Mutating an antibody against a Filibacter tadaridae protein

The starting design is an antibody Fv that sits across loops and helical segments of its target, an Arf-GAP domain-containing protein from Filibacter tadaridae, possibly just one domain of it. All structures and outcomes here are computed, and none is confirmed by experiment.

Target sequence: MVPISIEAFVNKHCKNNPGENPNQLRKNLKQVVKDKKNGETCHNCGQEIWAIGSAVAYQGCFSCLTGEADSSGDYEISEVCWS

Starting design: VH: EVQLQQSGPELVKPGASVKMSCKASGYTFAYYIMHWVKQKPGQGLEWIGYINLLFDRTKYNEKFKGKATLTSDKSSSTAYMELSSLTSEDSAVYYCARNTHLDYWGQGTLVTVSA VL: DIVMTQSPATLSVTPGDRVSLSCRASQSVGNYLHWYRQKSHESPRLLIKYASKLASGIPSRFSGSGSGSDFTLSINSVEPEDVGVYYCQNSYSSPYTFGSGTKLEIK

Predicted complex (target, then binder):
Amino acid sequence: MVPISIEAFVNKHCKNNPGENPNQLRKNLKQVVKDKKNGETCHNCGQEIWAIGSAVAYQGCFSCLTGEADSSGDYEISEVCWS
Amino acid sequence: EVQLQQSGPELVKPGASVKMSCKASGYTFAYYIMHWVKQKPGQGLEWIGYINLLFDRTKYNEKFKGKATLTSDKSSSTAYMELSSLTSEDSAVYYCARNTHLDYWGQGTLVTVSA
Amino acid sequence: DIVMTQSPATLSVTPGDRVSLSCRASQSVGNYLHWYRQKSHESPRLLIKYASKLASGIPSRFSGSGSGSDFTLSINSVEPEDVGVYYCQNSYSSPYTFGSGTKLEIK
């Protein structure tokens, strides 16, 4: 995964999605990052959380939220983007 | 309770098109991927494609590109599949199924293509 | 395309038997492998997700093992209600192909 800061992602996402509330997205991202650091897992399958997708939808892993196993070209919040 | 209710059986002529529906209830429709699966009578399962409502993406098995078109209506929590240029090879039961690991399935829509 | 090869094609057993069904992928799928059972005239039902995780509402007599390219579904004591066709599926890469199935029959 490609690391991105919360502010950079909020700016990028809201530019591409003008109806989205940036303050609410920022708040959701901060909460999900905290949950991921605390070891919380995907509600569907128990795999590692994808913070970006979880902040938009439900607490889920990359594969449950996207349908894809390969995440190499996708963003994750840098604070929880492990190696 | 999660339910996927599919539209009723279709009897159609070769060369026509058919559009079937899959109405979801008991969960947040836009959060979960919807897959479509074909099963010819007495045969195995064949993956057609998915629609990911969260990221506005569709993906198709190459075999079904140009045959199947996947759409949705988030306001009615309904996924759709249209099959075009029907032939006898398209006679099958078609399932919608939710999530990456297909945790809930519709009851199936029987399509019969007959001259 | 990843080819999913299931064996045996048909398995005839007596209730109470322990059985193992094989699924082999033509290339590694990690743990992105799911198992389904389809009873006659019914929709498929998820049994095992991500190779080894028991799906909700599925009896504990079902278990899954394996990773990479070789996977096994086990039923430790077959019940008459387990009759049906069992499919494995890859969700690692598109197309998300199914195996050809193993038909489980009761003698």
């Amino acid at each position: 995964m490609v690391p991105i800061s919360i502010e950079a992602f909020v700016n990028k996402h809201c530019k591409n999605n003008p109806g989205e509330n940036p303050n609410q997205l920022r708040k959701n991202l901060k909460q999900v990052v905290k949950d991921k650091k605390n070891g919380e897992t995907c509600h569907n399958c128990g795999q590692e959380i994808w913070a970006i997708g979880s902040a938009v939808a439900y607490q889920g892993c990359f594969s449950c939220l996207t349908g894809e196993a390969d995440s190499s070209g996708d963003y994750e919040i840098s604070e929880v983007c492990w190696s | 309770e999660v339910q996927l209710q599919q539209s009723g059986p279709e009897l159609v002529k070769p060369g026509a098109s058919v559009k079937m529906s899959c109405k979801a209830s008991g969960y947040t429709f836009a959060y979960y991927i919807m897959h479509w699966v074909k099963q010819k009578p007495g045969q195995g399962l064949e993956w057609i494609g998915y629609i990911n409502l969260l990221f506005d993406r569709t993906k198709y098995n190459e075999k079904f590109k140009g045959k199947a078109t996947l759409t949705s209506d988030k306001s009615s929590s309904t996924a759709y599949m249209e099959l075009s240029s029907l032939t006898s090879e398209d006679s099958a039961v078609y399932y919608c199924a939710r999530n990456t690991h297909l945790d809930y399935w519709g009851q199936g829509t029987l399509v019969t293509v007959s001259a | 395309d990843i080819v999913m090869t299931q064996s045996p094609a048909t398995l005839s057993v007596t209730p109470g038997d322990r059985v193992s069904l094989s699924c082999r992928a033509s290339q590694s799928v990690g743990n992105y492998l799911h198992w389904y059972r389809q009873k006659s005239h019914e929709s498929p039902r998820l049994l095992i997700k991500y190779a080894s995780k028991l799906a909700s509402g599925i009896p504990s007599r079902f278990s899954g093992s394996g990773s990479g390219s070789d996977f096994t579904l086990s039923i430790n004591s077959v019940e008459p209600e387990d009759v049906g066709v069992y499919y494995c599926q890859n969700s690692y890469s598109s197309p998300y192909t199914f195996g050809s199935g193993t038909k489980l029959e009761i003698k």

Numbering runs sequentially along each chain. H: and L: mark the antibody's heavy and light chains, and unprefixed residues belong to the target.

H:Tyr31, H:Tyr32, H:Leu54 and H:Phe55 cover a largely hydrophobic patch formed by Trp50, Ala57, Tyr58 and Thr66. H:Tyr50, H:Lys59 and L:Tyr96 make polar bonds to Glu68, while CDR-H3 and CDR-L2 meet Asn44, Cys45 and Ser63. Each round mutates the incumbent, the leading design at that point.

Round 1. What does H:I33F do?

Result: It is computed to be strongly unfavorable. H:Ile33 in CDR-H1 rests against Thr66, and with phenylalanine the model cannot place the antibody reliably. The ring may be too bulky for this spot.

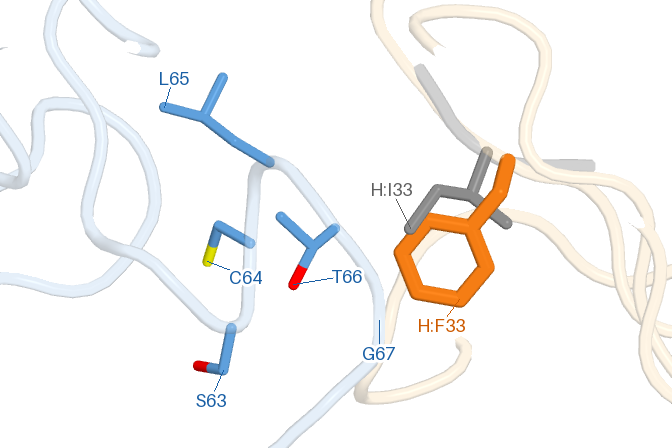
H:I33F beside target Ser63 to Gly67, with the old side chain gray, the new one orange and target residues blue. Here and below, any dashes link polar atoms that lie close in one sampled model; the text follows the consensus of the predictions, so the two can differ.

Round 2. How does H:I33G/L:Y50W/L:S91A/L:Y96V fare?

Result: The variant is far less likely to bind, by the model, and has no dependable placement. It removes the side chain touching Thr66 and the tyrosine hydroxyls that bond to Ser63, Gly67 and Glu68. Any of these losses could matter.

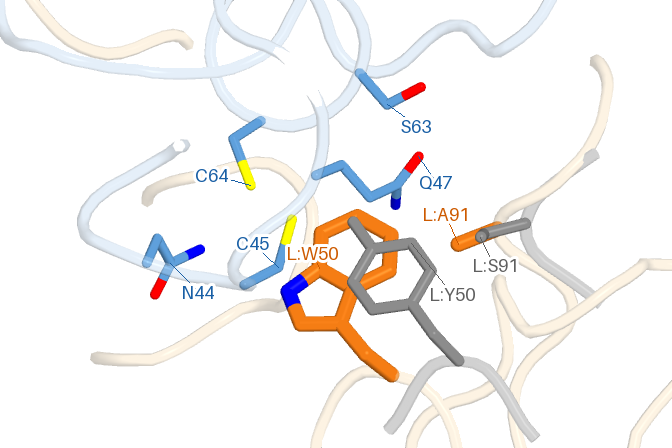
L:Y50W and L:S91A with target Asn44, Cys45, Gln47, Ser63 and Cys64.

Round 3. What follows from H:L54Q/H:F55Y/L:N31T/L:Y50F?

Result: The set is computed to be very unfavorable, leaving the complex too uncertain to read. It adds polar groups where CDR-H2 meets Ala57 and Trp50, and takes away the L:Tyr50 hydroxyl that bonds to Ser63. Their effects cannot be separated.

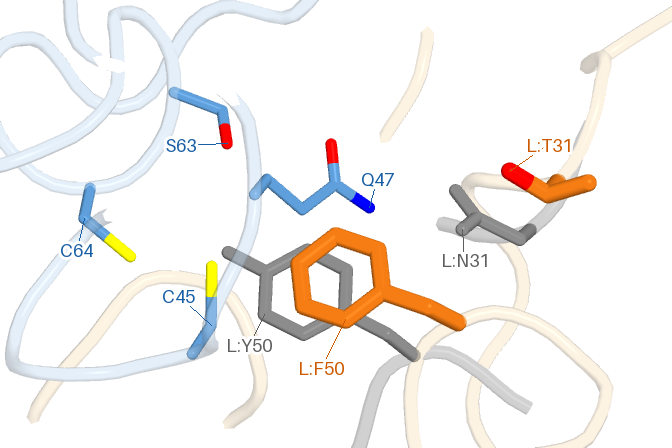
L:Y50F and L:N31T with target Cys45, Gln47, Ser63 and Cys64.

Round 4. What about H:Y31F/H:I33F/H:H101T/L:Y96F?

Result: By the model, binding is much less likely, and no trustworthy arrangement emerges. L:Phe96 lacks the hydroxyl that reached Gly67 and Glu68. However, H:I33F produces a large drop alone, so this says little about the other mutations.

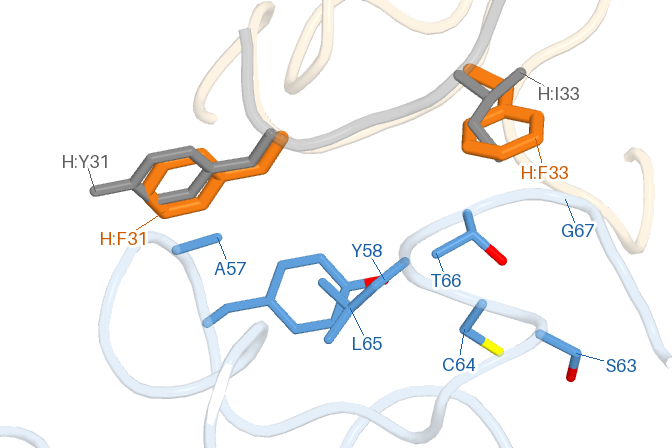
H:I33F and H:Y31F with target Ala57, Tyr58 and Ser63 to Gly67.

Round 5. Where does H:I33R/H:F55W/L:S91N/L:Y92P lead?

Result: The combination is computed to be highly unfavorable, and its docking is uncertain. Both heavy-chain mutations enlarge side chains that touch Thr66, so crowding is plausible. Proline also replaces the CDR-L3 ring lying against Ala69.

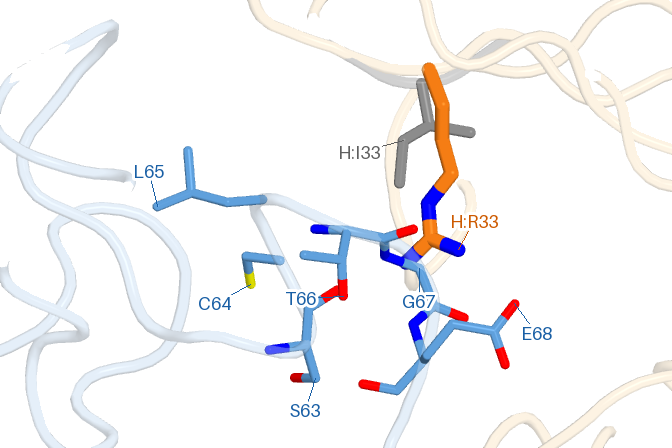
H:I33R, laid onto the earlier design's pose, beside target Ser63 to Glu68.

Round 6. What is the effect of L:Y32L?

Result: This mutation is computed to be unfavorable. The CDR-L1 tyrosine spans Ser63 and Ala69, whereas leucine reaches only Ala69. H:Asn52 and H:Phe55 also lose contact with Thr66, and a new salt bridge from H:Arg57 to Asp74 apparently fails to compensate.

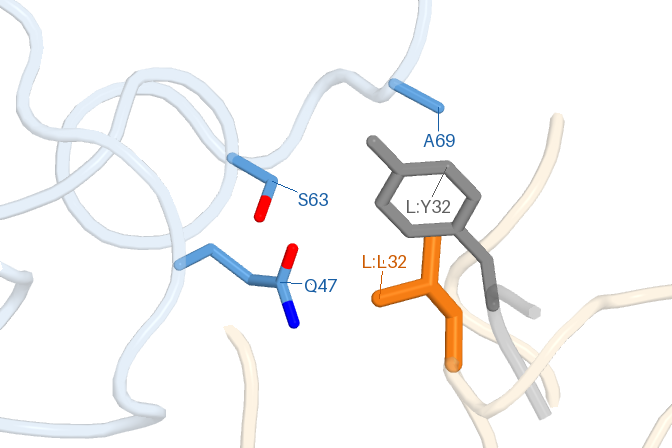
L:Y32L with target Gln47, Ser63 and Ala69.

Round 7. How does H:N99H compare?

Result: It is computed to be neutral, so the incumbent stays. Histidine preserves this CDR-H3 position's hydrogen bond to Asn44 and adds one to the Cys64 backbone. Lost contacts between H:Tyr31 and Tyr58, and between L:Tyr50 and Gln47, may offset the gain.

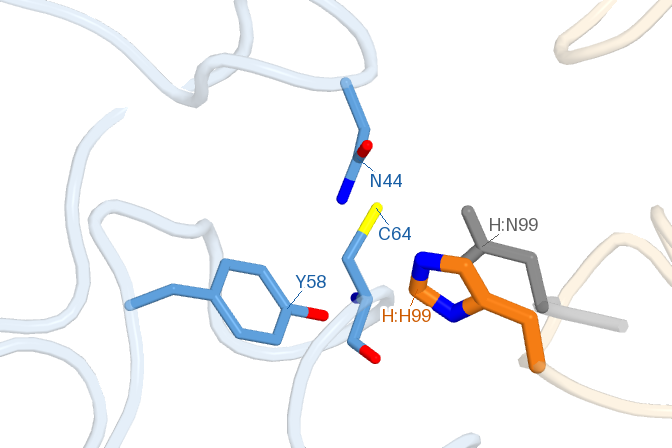
H:N99H with target Asn44, Tyr58 and Cys64.

Round 8. What comes of H:Y32M/H:N52G/H:N99D/L:Y50F?

Result: This design is less likely to bind, by the model. H:Met32 still touches Tyr58, and H:Asp99 still bonds to Asn44. But glycine gives up H:Asn52's hydrogen bonds to the Leu65 and Thr66 backbone, and L:Phe50 retains only Cys45, losing Gln47, Ser63 and Cys64. These losses are plausible causes, though neither is isolated.

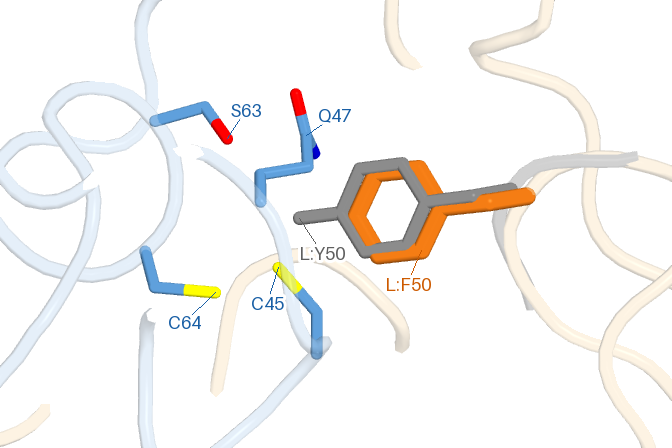
L:Y50F with target Cys45, Gln47, Ser63 and Cys64.

Round 9. What happens with H:I33T?

Result: The computed outcome is about the same, and the mutation is not kept. Threonine meets Thr66 as isoleucine does. Both are compact and branch near the backbone, which suggests that shape matters more here than hydrophobicity.

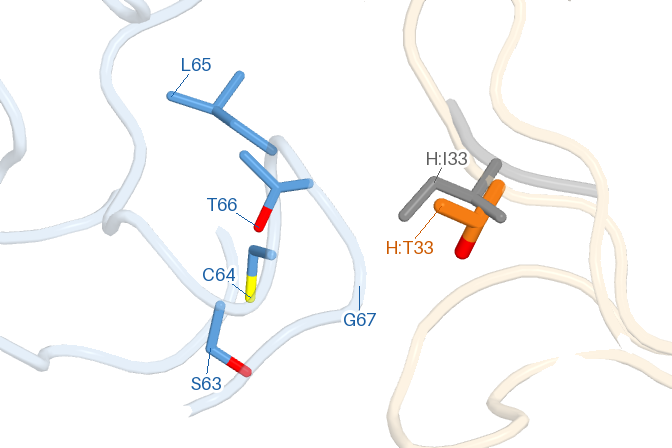
H:I33T beside target Ser63 to Gly67.

Round 10. What does H:T100N change?

Result: By the model, binding is about as likely as before, and the incumbent stands. Threonine bonds to the Ser63 backbone and lies against Gly67, while asparagine only grazes that stretch. The hydrogen bond therefore seems dispensable.

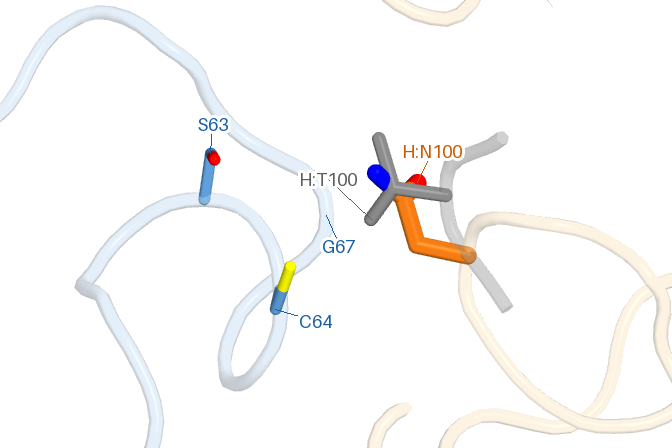
H:T100N with target Ser63, Cys64 and Gly67.

Round 11. How does H:Y31F/H:T100R/H:H101S/L:Y32N turn out?

Result: The set is computed to be roughly neutral and is not adopted. H:Phe31 keeps Ala57 and Tyr58, and H:Arg100 lies along Ser63 and Cys64. H:Ser101 lets go of Asn44, and L:Asn32 leaves Ser63 and Ala69. Gains elsewhere, including a salt bridge from H:Arg57 to Asp74, may balance these losses.

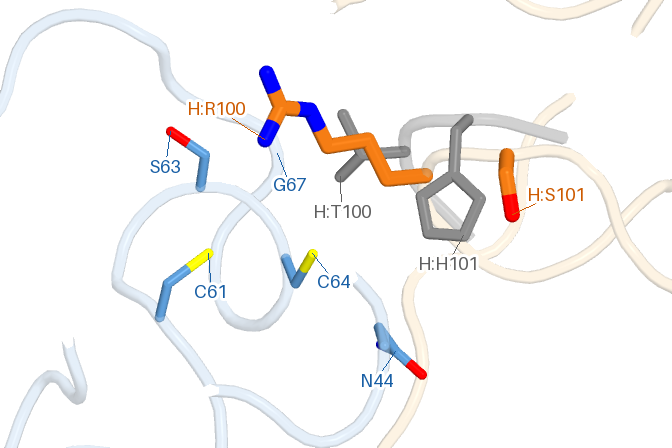
H:T100R and H:H101S with target Asn44, Cys61, Ser63, Cys64 and Gly67.

Round 12. What does H:H101N do?

Result: It is computed to be favorable and becomes the incumbent. The CDR-H3 histidine simply leans on Asn44, whereas asparagine, whose amide can donate and accept, hydrogen-bonds to it. New bonds also join H:Thr100 to the Cys64 backbone and L:Tyr32 to Gln47. Together these may outweigh the loss of L:Tyr50's bond to Ser63.

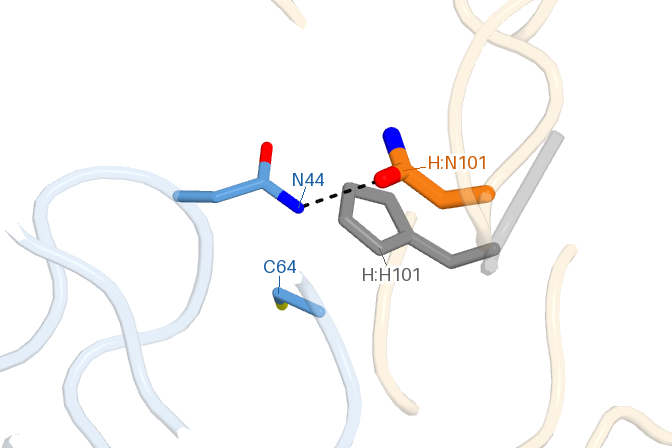
H:H101N with target Asn44 and Cys64.

Round 13. What follows from H:F55K/H:T100S/H:N101V/L:Y32F?

Result: Binding is far less likely, by the model, which settles on no reliable complex. Lysine puts a charge where a ring lay against Trp50, and H:Val101 and L:Phe32 cannot make their predecessors' side-chain bonds to Asn44 and Gln47. No single cause can be assigned.

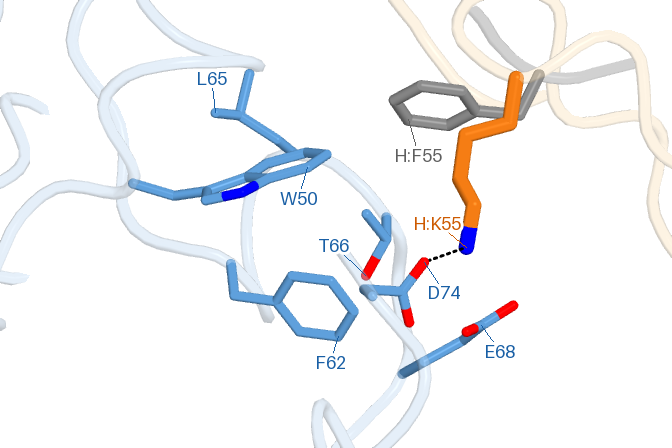
H:F55K with target Trp50, Phe62, Leu65, Thr66, Glu68 and Asp74.

Round 14. How does H:L54F/H:N101P/L:G30D/L:Y96R fare?

Result: The variant is more likely to bind, by the model, and all four mutations carry forward. H:Phe54 adds Val56 to leucine's contacts with Ala57 and Leu65, while neighboring H:Phe55 gains His13 and Val56. L:Arg96 keeps the bond to the Gly67 backbone and turns the hydrogen bond with Glu68 into a salt bridge.

H:Pro101 only brushes Asn44, L:Asp30 has no lasting contact, and H:Ile33 leaves Thr66. Broader hydrophobic cover and charge pairing could explain the gain, but neither is tested alone.

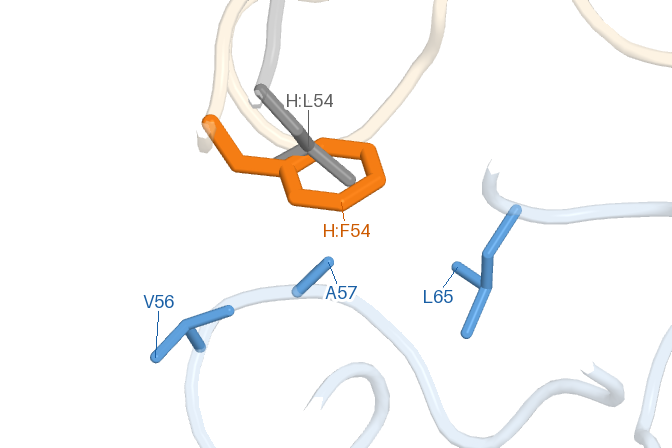
H:L54F with target Val56, Ala57 and Leu65.

Round 15. What is the effect of H:Y32F?

Result: The change is computed to be strongly unfavorable. Either CDR-H1 ring rests on Tyr58, so the local contacts do not explain the drop. Elsewhere H:Phe55 loses His13 and L:Tyr50 loses its bond to the Cys64 backbone, hinting that the hydroxyl helps position the antibody.

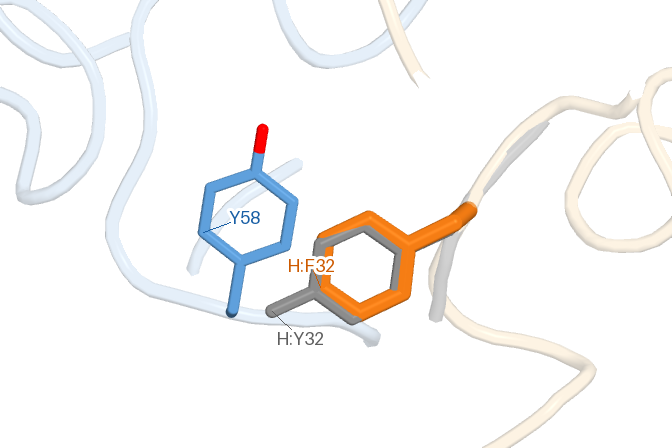
H:Y32F with target Tyr58.

Round 16. What about H:F55V?

Result: By the model, this design is much less likely to bind. Phenylalanine spans His13, Trp50 and Val56, while valine holds none of them. It is hydrophobic too, but probably too short to reach.

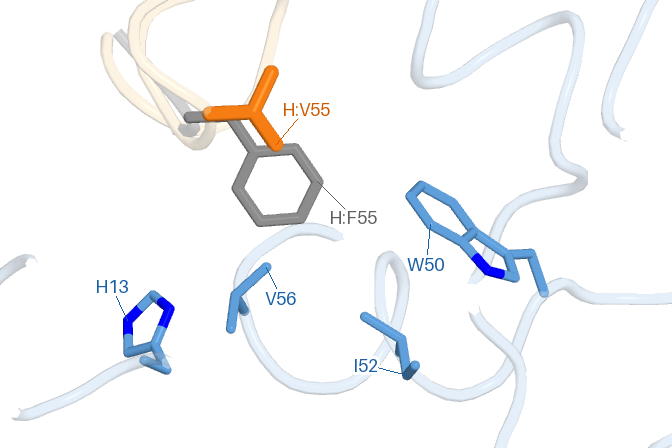
H:F55V with target His13, Trp50, Ile52 and Val56.

Round 17. Where does H:A30T/H:F54L/H:T100D/H:P101S lead?

Result: It is computed to be very unfavorable. H:Leu54 keeps only Ala57, H:Asp100 keeps only Ser63, and neither H:Thr30 nor H:Ser101 engages the target. The salt bridge from H:Lys59 to Glu68 and the bond from H:Asn99 to Tyr58 also vanish. This fits a role for the ring at H:54 without isolating it.

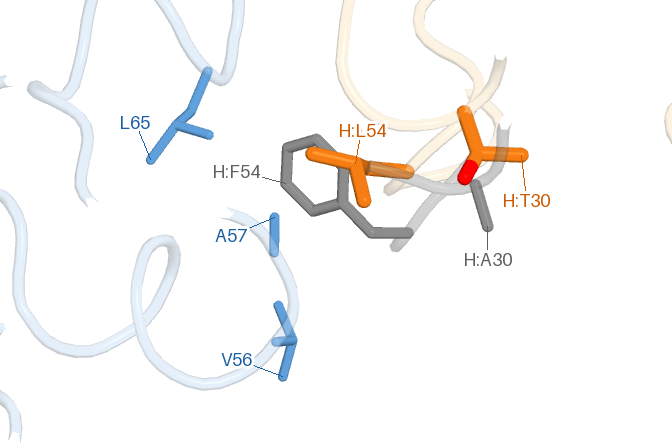
H:F54L and H:A30T with target Val56, Ala57 and Leu65.

The best design overall comes from round 14 and differs from the start by H:L54F/H:H101P/L:G30D/L:Y96R. It is far more likely to bind than the start, by the model, though confidence in its interface is only moderate.

Final design: VH: EVQLQQSGPELVKPGASVKMSCKASGYTFAYYIMHWVKQKPGQGLEWIGYINLFFDRTKYNEKFKGKATLTSDKSSSTAYMELSSLTSEDSAVYYCARNTPLDYWGQGTLVTVSA VL: DIVMTQSPATLSVTPGDRVSLSCRASQSVDNYLHWYRQKSHESPRLLIKYASKLASGIPSRFSGSGSGSDFTLSINSVEPEDVGVYYCQNSYSSPRTFGSGTKLEIK

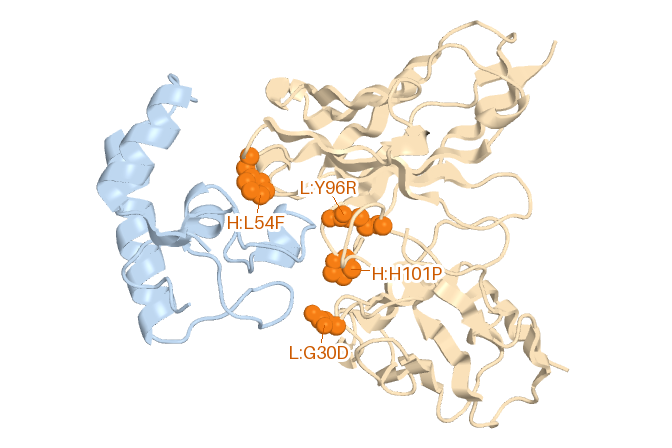
The final complex, with the target pale blue, the antibody pale orange and side chains that differ from the start as orange spheres.

For this target, the predictions favor aromatic cover over His13, Trp50, Val56, Ala57, Tyr58 and Leu65. The clearest evidence supports phenylalanine at H:55 and tyrosine at H:32, with H:Phe54 and a ring at H:31 completing the patch. Around Glu68 they favor positive and hydrogen-bonding partners: H:Lys59, H:Tyr50 and L:Arg96, although the arginine is only tested in combination. Tyrosines at L:32 and L:50 suit the surface around Ser63, and Asn44 is met by L:Lys49 and the H:Thr100 backbone. H:99 and H:100 tolerate some polar substitutions, and the leading designs carry asparagine or proline at H:101.

The predictions argue against a bulky ring at H:33, where isoleucine or threonine fits, and against shrinking H:Phe55, removing the H:Tyr32 hydroxyl or putting leucine at L:32. Replacing L:Tyr50 also calls for caution, since every variant that does so fares worse, though always alongside other mutations.